# Designing a minibinder around the catalytic serine of a bacterial thioesterase

The most distinctive residue of this site was a serine, the catalytic nucleophile of the bacterial enzyme known as multifunctional acyl-CoA thioesterase I, protease I and lysophospholipase L1. A 63-residue helical minibinder was modelled over it, then altered step by step.

Target sequence: MSRWMCRFLCHAGLILTLYQAFPASAASLRLLALGDSLTAGYGLGKDQGLAAKLEAALKSKGREVRVVNAGVSGDTTAGGLARLDWSLAEPPDAVLVALGANDMLRGLPPQESERNLDAILARLQERKLPVLLIGMKASVNLGLDYAGQFDAIYPRLAKKYGVPLYPFFLEGVALKPGLNQEDGLHPNEKGVDEIVRRLLPDVLRLLDRTKGQKR

Starting binder sequence: MKKKKLTAEQRIQALELLAFWFNKKSKDPKVRREAKKAIKEFYKKHPGFKEYTEEELIEAVRF

Predicted complex (target, then binder):
């Protein structure tokens, strides 16, 4: 290759770097998604999970946002709390909190789960981070007293901390064979699309509350 | 070696059974009594579930 092509590539690289540096300062936000396997994208390809599809949907709405996937399969509220500071080491601009399903499935006392979620929300409030709390509703499927006690945690904490609540993470997707993987429980790619479609308005409102914040 | 994987339908049934087991521990005697009855009726309909421990069912349906 001639030295003319090397000069051209160097100049193009310089221009690209300058443009990327300017837009990232005020328009590029970090949205931390703290959760379990539903957040992690269990059984899905990298671009098929919640974080990637939510980021793409936000971009299609003109929002320059990186969705940081902090999902860990199997995590309870205790697990999420234990790793919270680690998850915040690169400071986000806003946080989605979607934990508690594994607590309920393990029969943990609702008071214990609420205590852990309370501690998570308190820590995020100390850091002045806008939060969207994403709830679970096992009672939608079963209508049992135990599940009802867990369902009540989410509106109670949302009120206590003055944060918005998306009431049911799997709304419109739970138990629908065409929207779930072979296990009948984890969303497939179409199921994630439906979750993102339903969740997006609440995330847009959350980001409007974080607009203009600097990291 | 693990038991056979539950089907999608069986995982939904496992969620139901787990909820009954947890209600069996309720502070309300009426809720405990109803849960015990529901467990008996569940096992009549789904006798194969007697082979599974609580932890095995949790693992099959965890997120």

The serine is Ser37 of the target. Beside it, the binder's C-terminal Phe63 packed on the target's Leu38, Ala101, Leu105, Leu185 and His186, and its backbone hydrogen-bonded to Gly74 and Asn102. Binder helix 1 crossed the target's Asp183, Leu185 and Leu142, while helix 4 lay along Arg106, where the binder's Glu55 formed a salt bridge. Every structure and every outcome below was computed; nothing was measured at the bench. Each candidate was built from the running best, which changed only when a candidate was predicted to bind better.

## Helix 1 and the hydrophobic patch

The first candidate carried Ile12Tyr. Ile12, on helix 1, packed on the target's Leu175. The predicted effect was strongly negative, and the running best stayed as it was. No reliable model of the complex emerged, so the new contacts are unknown. Tyrosine is bulkier and more polar than isoleucine, which may have disturbed this version of the interface.

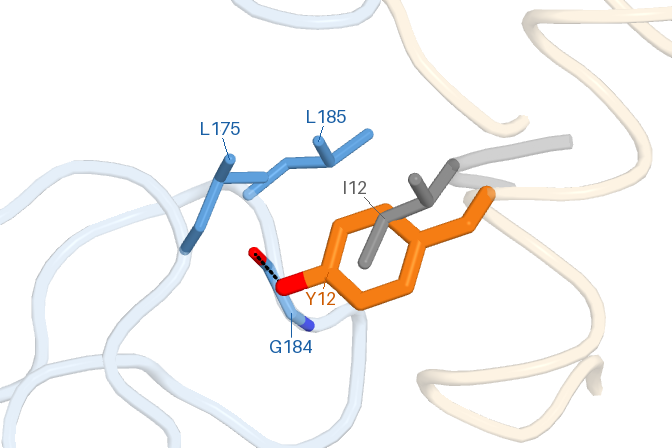
Close-up of Ile12Tyr near the target's Leu175, Gly184 and Leu185, with the old side chain in gray, the new one in orange and the target's residues in blue. In every panel, a dashed line is a polar contact in that particular model; the description keeps to bonds found in a majority of the models.

The second candidate combined Phe22Leu on helix 1 with Val61Ser on helix 4. Phe22 packed on the target's Leu105, Arg106, Gly107 and Tyr146; Val61 packed on Leu105 and Leu185. Predicted binding was much weaker, and neither mutation was kept. The binder could not be placed with confidence. Both replacements offered less nonpolar surface to a largely hydrophobic patch, a plausible reason, though the two were not tested apart.

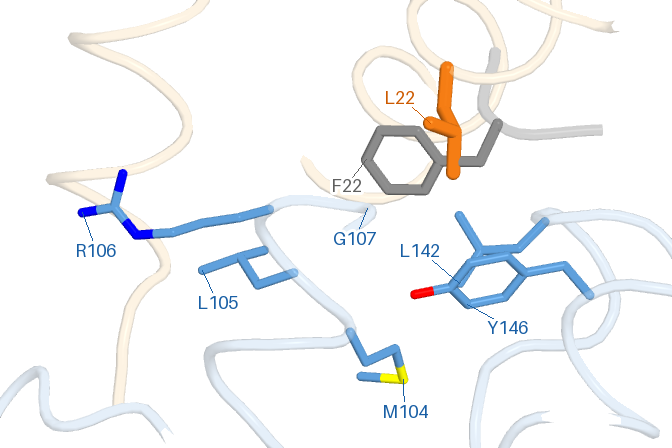
Close-up of Phe22Leu, with the target's Met104, Leu105, Arg106, Gly107, Leu142 and Tyr146.

## The C-terminal tail and the acidic loop

The next candidate joined Ala8Arg, Arg62Glu and Phe63Met. Ala8 only grazed the target's Glu182, Asp183 and Gly184, and Arg62 brushed Ser73, Gly74, Asn102, Leu105 and His186. Phe63 made the extensive contacts described above. The predicted effect was strongly negative, so all three mutations were dropped. With no dependable pose, the cause stayed open: a positive charge at position 8 should have suited the acidic loop, and the three changes cannot be separated.

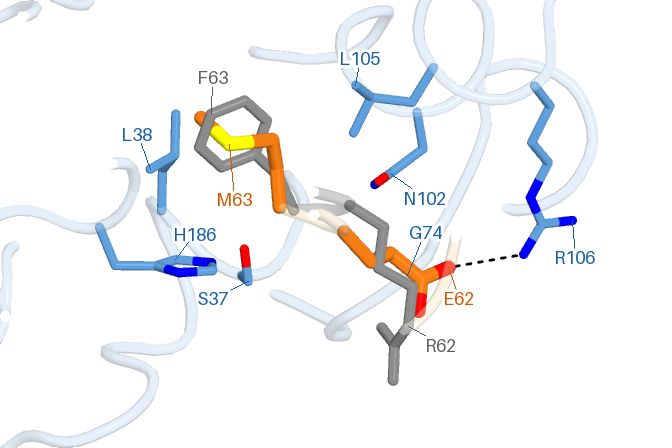
Close-up of Phe63Met and Arg62Glu, with the target's Ser37, Leu38, Gly74, Asn102, Leu105, Arg106 and His186.

Another candidate brought together Ala8Gly, Arg11His and Leu15Glu, all on helix 1. Ala8 lay lightly against the acidic loop, Arg11 packed on the target's Asp183 and Leu185, and Leu15 made slight contact with Leu105, Leu142 and Leu185. Again predicted binding was much weaker, and the running best was unchanged. The model gave no trustworthy interface. Glu15 would have put a charge among three leucines, which may have contributed.

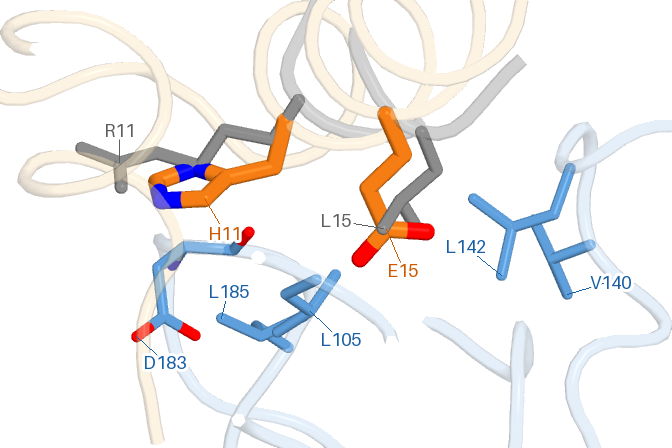
Close-up of Arg11His and Leu15Glu, with the target's Leu105, Val140, Leu142, Asp183 and Leu185.

The same two positions changed differently in the fifth candidate, Arg11Glu with Leu15Tyr. The original residues were still Arg11, against Asp183 and Leu185, and Leu15, near the leucines. The outcome was a large predicted loss, and nothing was carried forward. No pose could be trusted here either. Glu11 would have faced the target's Asp183 with a like charge, a likely source of repulsion, but the part played by Tyr15 is unknown.

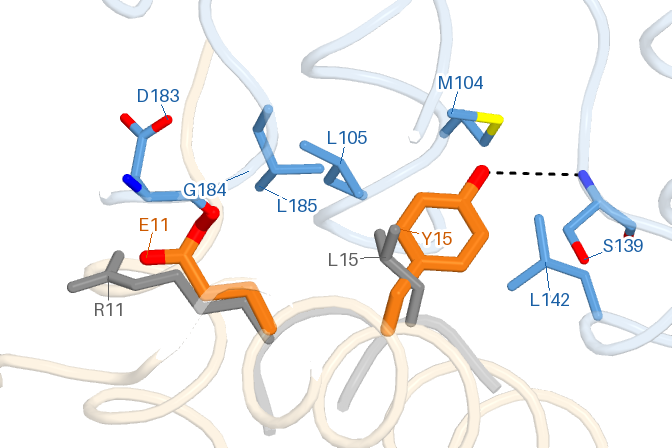
Close-up of Leu15Tyr and Arg11Glu, with the target's Met104, Leu105, Ser139, Leu142, Asp183, Gly184 and Leu185.

Farther along helix 1, Asn23Leu was tried alone. Asn23 had only passing contact with the target's Leu144, Asp145 and Tyr146. Predicted binding became much weaker, and Asn23 was retained. The complex was not modelled confidently, and such slight starting contacts do not explain so large a loss.

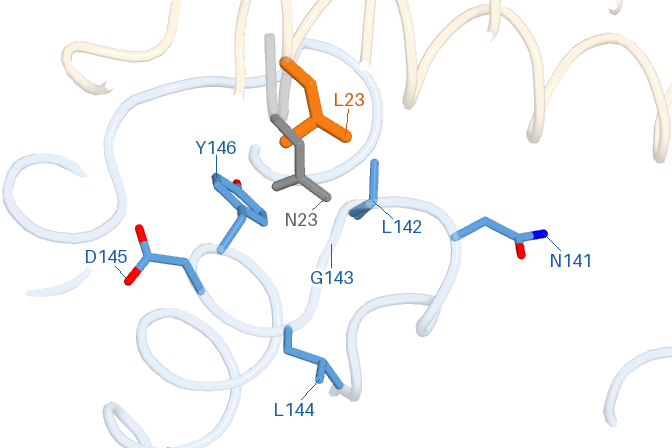
Close-up of Asn23Leu, with the target's Asn141, Leu142, Gly143, Leu144, Asp145 and Tyr146.

## Helix 4 beside Arg106

Glu54Arg was the only mutation in the seventh candidate. Glu54, on helix 4, had no steady contact with the target. The predicted effect was positive, and Arg54 entered the running best. Its side chain now hydrogen-bonded to the backbone of the target's Arg106. The likely reason is that a long, polar side chain supplied a bond that had been missing.

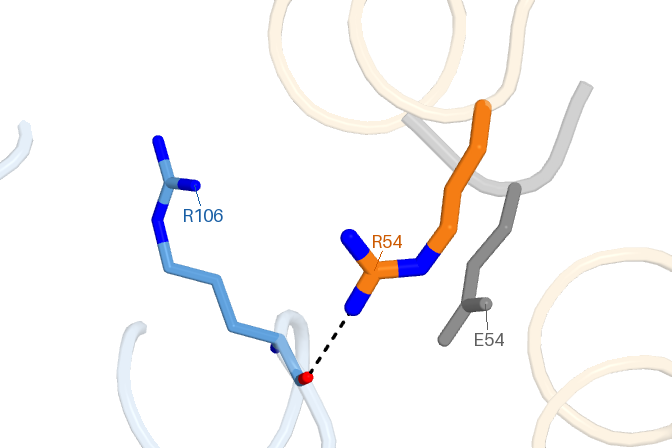
Close-up of Glu54Arg beside the target's Arg106.

## The C-terminal residue beside Ser37

The eighth candidate paired Trp21Met with Phe63Leu. Trp21 had no steady target contact, whereas Phe63 held its hydrophobic pocket and its backbone bonds. Predicted binding was much weaker, and both mutations were discarded. Met21 still touched nothing steadily. Leu63 kept packing on the target's Leu38, Leu105 and His186, and its backbone added hydrogen bonds to Ser37, but contacts with Ala101 and Leu185 disappeared. Elsewhere, Ala19 and Asn23 lost contacts with Asn141, and Phe22 no longer packed on Leu142; these losses may have outweighed new packing by Ile12 and Val61.

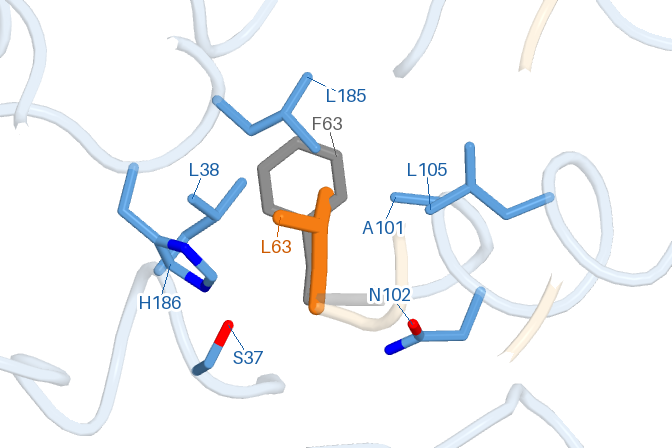
Close-up of Phe63Leu, with the target's Ser37, Leu38, Ala101, Asn102, Leu105, Leu185 and His186.

Phe63Leu was then tested alone, replacing the same aromatic contacts. The predicted effect was strongly negative once more, so Phe63 remained, and the Trp21 change was not needed to account for the earlier loss. Leu63 made the same contacts as before. This time Phe22 lost its packing on Leu142 and Glu55 its salt bridge with Arg106; losing that pairing of opposite charges may have been costly.

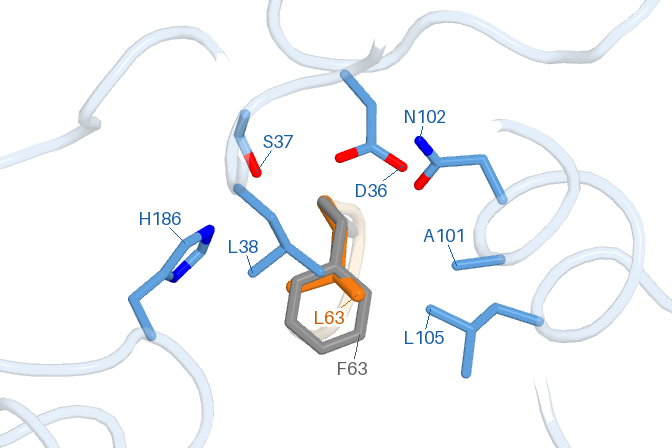
Close-up of Phe63Leu, with the target's Asp36, Ser37, Leu38, Ala101, Asn102, Leu105 and His186.

Next, Phe63Leu was combined with Arg11Ser. Arg11 packed on the target's Asp183 and Leu185, and Phe63 filled its usual place. Predicted binding was stronger, and both mutations joined the running best. Ser11 hydrogen-bonded through its side chain to the backbone of Asp183 and still packed on Leu185; Ala8 gained a backbone bond with Glu182. Leu63's own contacts matched those seen when it was tested alone, so they do not explain the reversal. Small, polar Ser11 may have suited the acidic loop better, but it was not tested without Leu63.

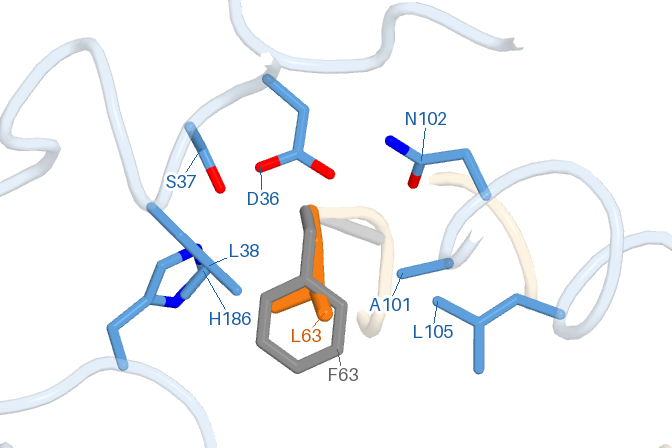
Close-up of Phe63Leu in the candidate with Arg11Ser, with the target's Asp36, Ser37, Leu38, Ala101, Asn102, Leu105 and His186.

## Between Leu142 and Arg106

Ala19Gly, Asn23Leu and Arg62Glu came together in the following candidate. Ala19 packed on the target's Asn141, Asn23 hydrogen-bonded to that residue's backbone, and Arg62 packed on Ser73 and Gly74 while bonding to the backbone of Ser73. The predicted effect was positive, and all three were carried forward. Gly19 kept only faint contact, Leu23 packed on Leu142, and Glu62 packed on Gly74 and formed a salt bridge with Arg106. Opposite charges at position 62 and Arg106 offer a sensible explanation, but no single mutation can claim the gain.

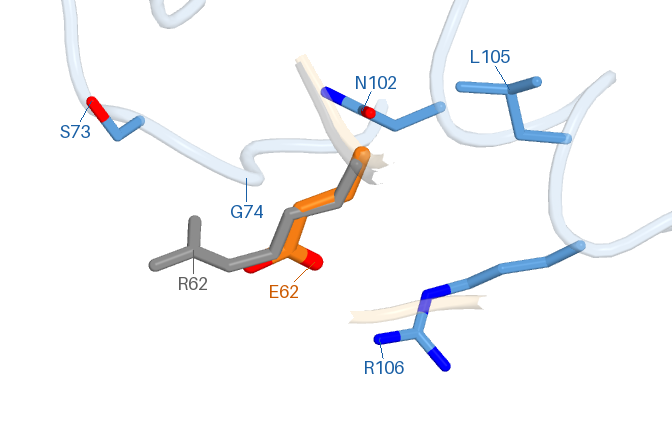
Close-up of Arg62Glu, with the target's Ser73, Gly74, Asn102, Leu105 and Arg106.

A further candidate reversed one of these changes with Leu23Asn and added Ile58Trp. Leu23 packed on the target's Leu142, and Ile58 on Arg106. Predicted binding was weaker, so both original residues stayed. Asn23 regained its bond to the backbone of Asn141, and Trp58 still packed on Arg106, but Arg54 lost its bond there. Trading nonpolar contact with Leu142 for a polar one may have hurt; the larger Trp58 may also have played a part.

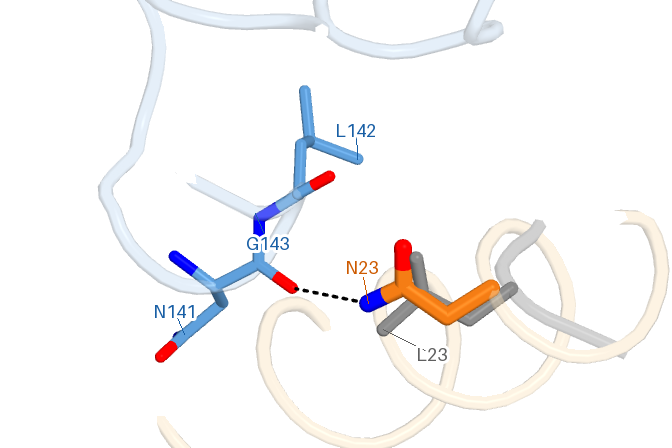
Close-up of Leu23Asn, with the target's Asn141, Leu142 and Gly143.

Lys24Ser changed a helix 1 residue that had no steady target contact. The predicted effect was neutral, and Lys24 was kept. Ser24 also touched nothing steadily, which fits a position with little direct role.

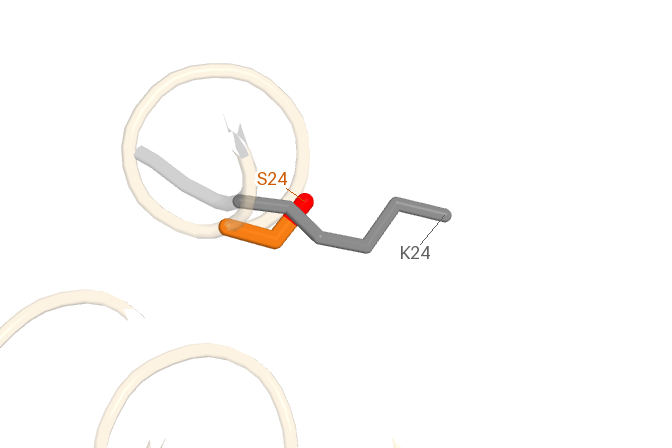
Close-up of Lys24Ser, with no target residue close enough to be drawn.

Glu55Gln and Ile58Arg then altered helix 4 together. Glu55 held the salt bridge with the target's Arg106, and Ile58 packed on the same residue. Predicted binding was weaker, and neither change was adopted. Gln55 and Arg58 had no steady contacts, and Arg54's bond to Arg106 was lost too. Removing a negative charge and adding a positive one near an arginine probably worked against the interface.

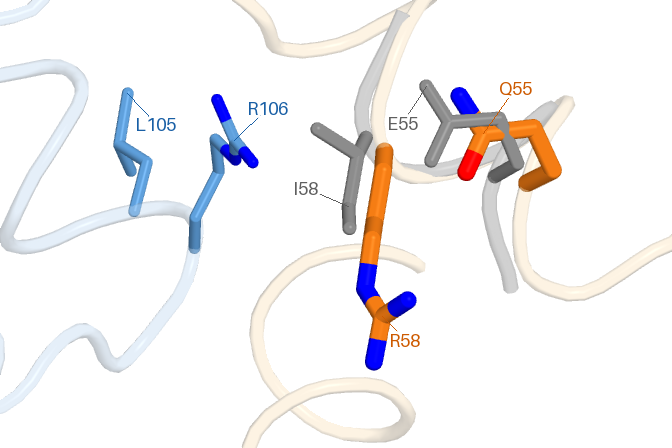
Close-up of Ile58Arg and Glu55Gln, with the target's Leu105 and Arg106.

Lys4Glu, Ile12Tyr and Val31Thr made up another candidate. None of the three original residues had a steady contact in the running best. The predicted effect was neutral, and none was carried forward. Tyr12 packed on the target's Leu175, Gly184 and Leu185 and hydrogen-bonded to the backbone of Gly184, while Glu4 and Thr31 stayed without steady contacts. Why Tyr12's new contacts brought no predicted gain is unclear.

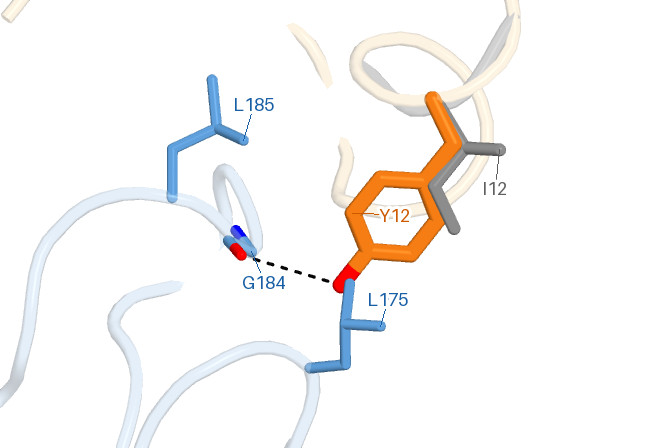
Close-up of Ile12Tyr, with the target's Leu175, Gly184 and Leu185.

## The final design

The trials ended with the candidate that had introduced Ala19Gly, Asn23Leu and Arg62Glu as the overall best. It also carried Glu54Arg, Arg11Ser and Phe63Leu, and its predicted binding was far stronger than that of the starting design.

Final binder sequence: MKKKKLTAEQSIQALELLGFWFLKKSKDPKVRREAKKAIKEFYKKHPGFKEYTREELIEAVEL

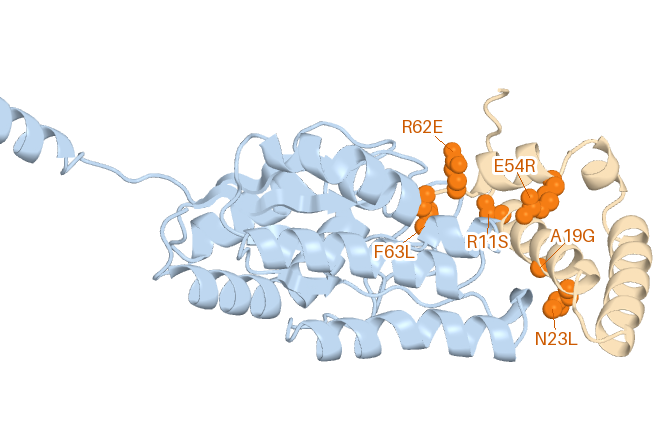
The whole final complex, with the target in pale blue, the binder in pale orange and the side chains that differ from the start as orange spheres.

## What this target wants from a binder

Around the target's Arg106, the predictions favored a negative charge at binder position 55, with Glu62 as a second acidic partner, Arg54 reaching the backbone and a nonpolar Ile58. Only Arg54 was shown to help by itself. Arginine at 58 together with loss of the charge at 55 was unfavorable.

Near Ser37, the predictions favored a C-terminal Leu63 only in company with Ser11; with Arg11 still present, Leu63 was strongly unfavorable. At position 11, a small polar residue suited the acidic loop, whereas glutamate, tested alongside Tyr15, did not.

Along helix 1, the final model used Phe22 and Leu23 as nonpolar contacts for Leu142. Leu23 depended on context, failing alone in the starting design but belonging to a later improvement. Swapping Phe22 and Val61 for smaller residues, or putting a charge at position 15, appeared only in unfavorable combinations, so both are best avoided, with some doubt about each one's share.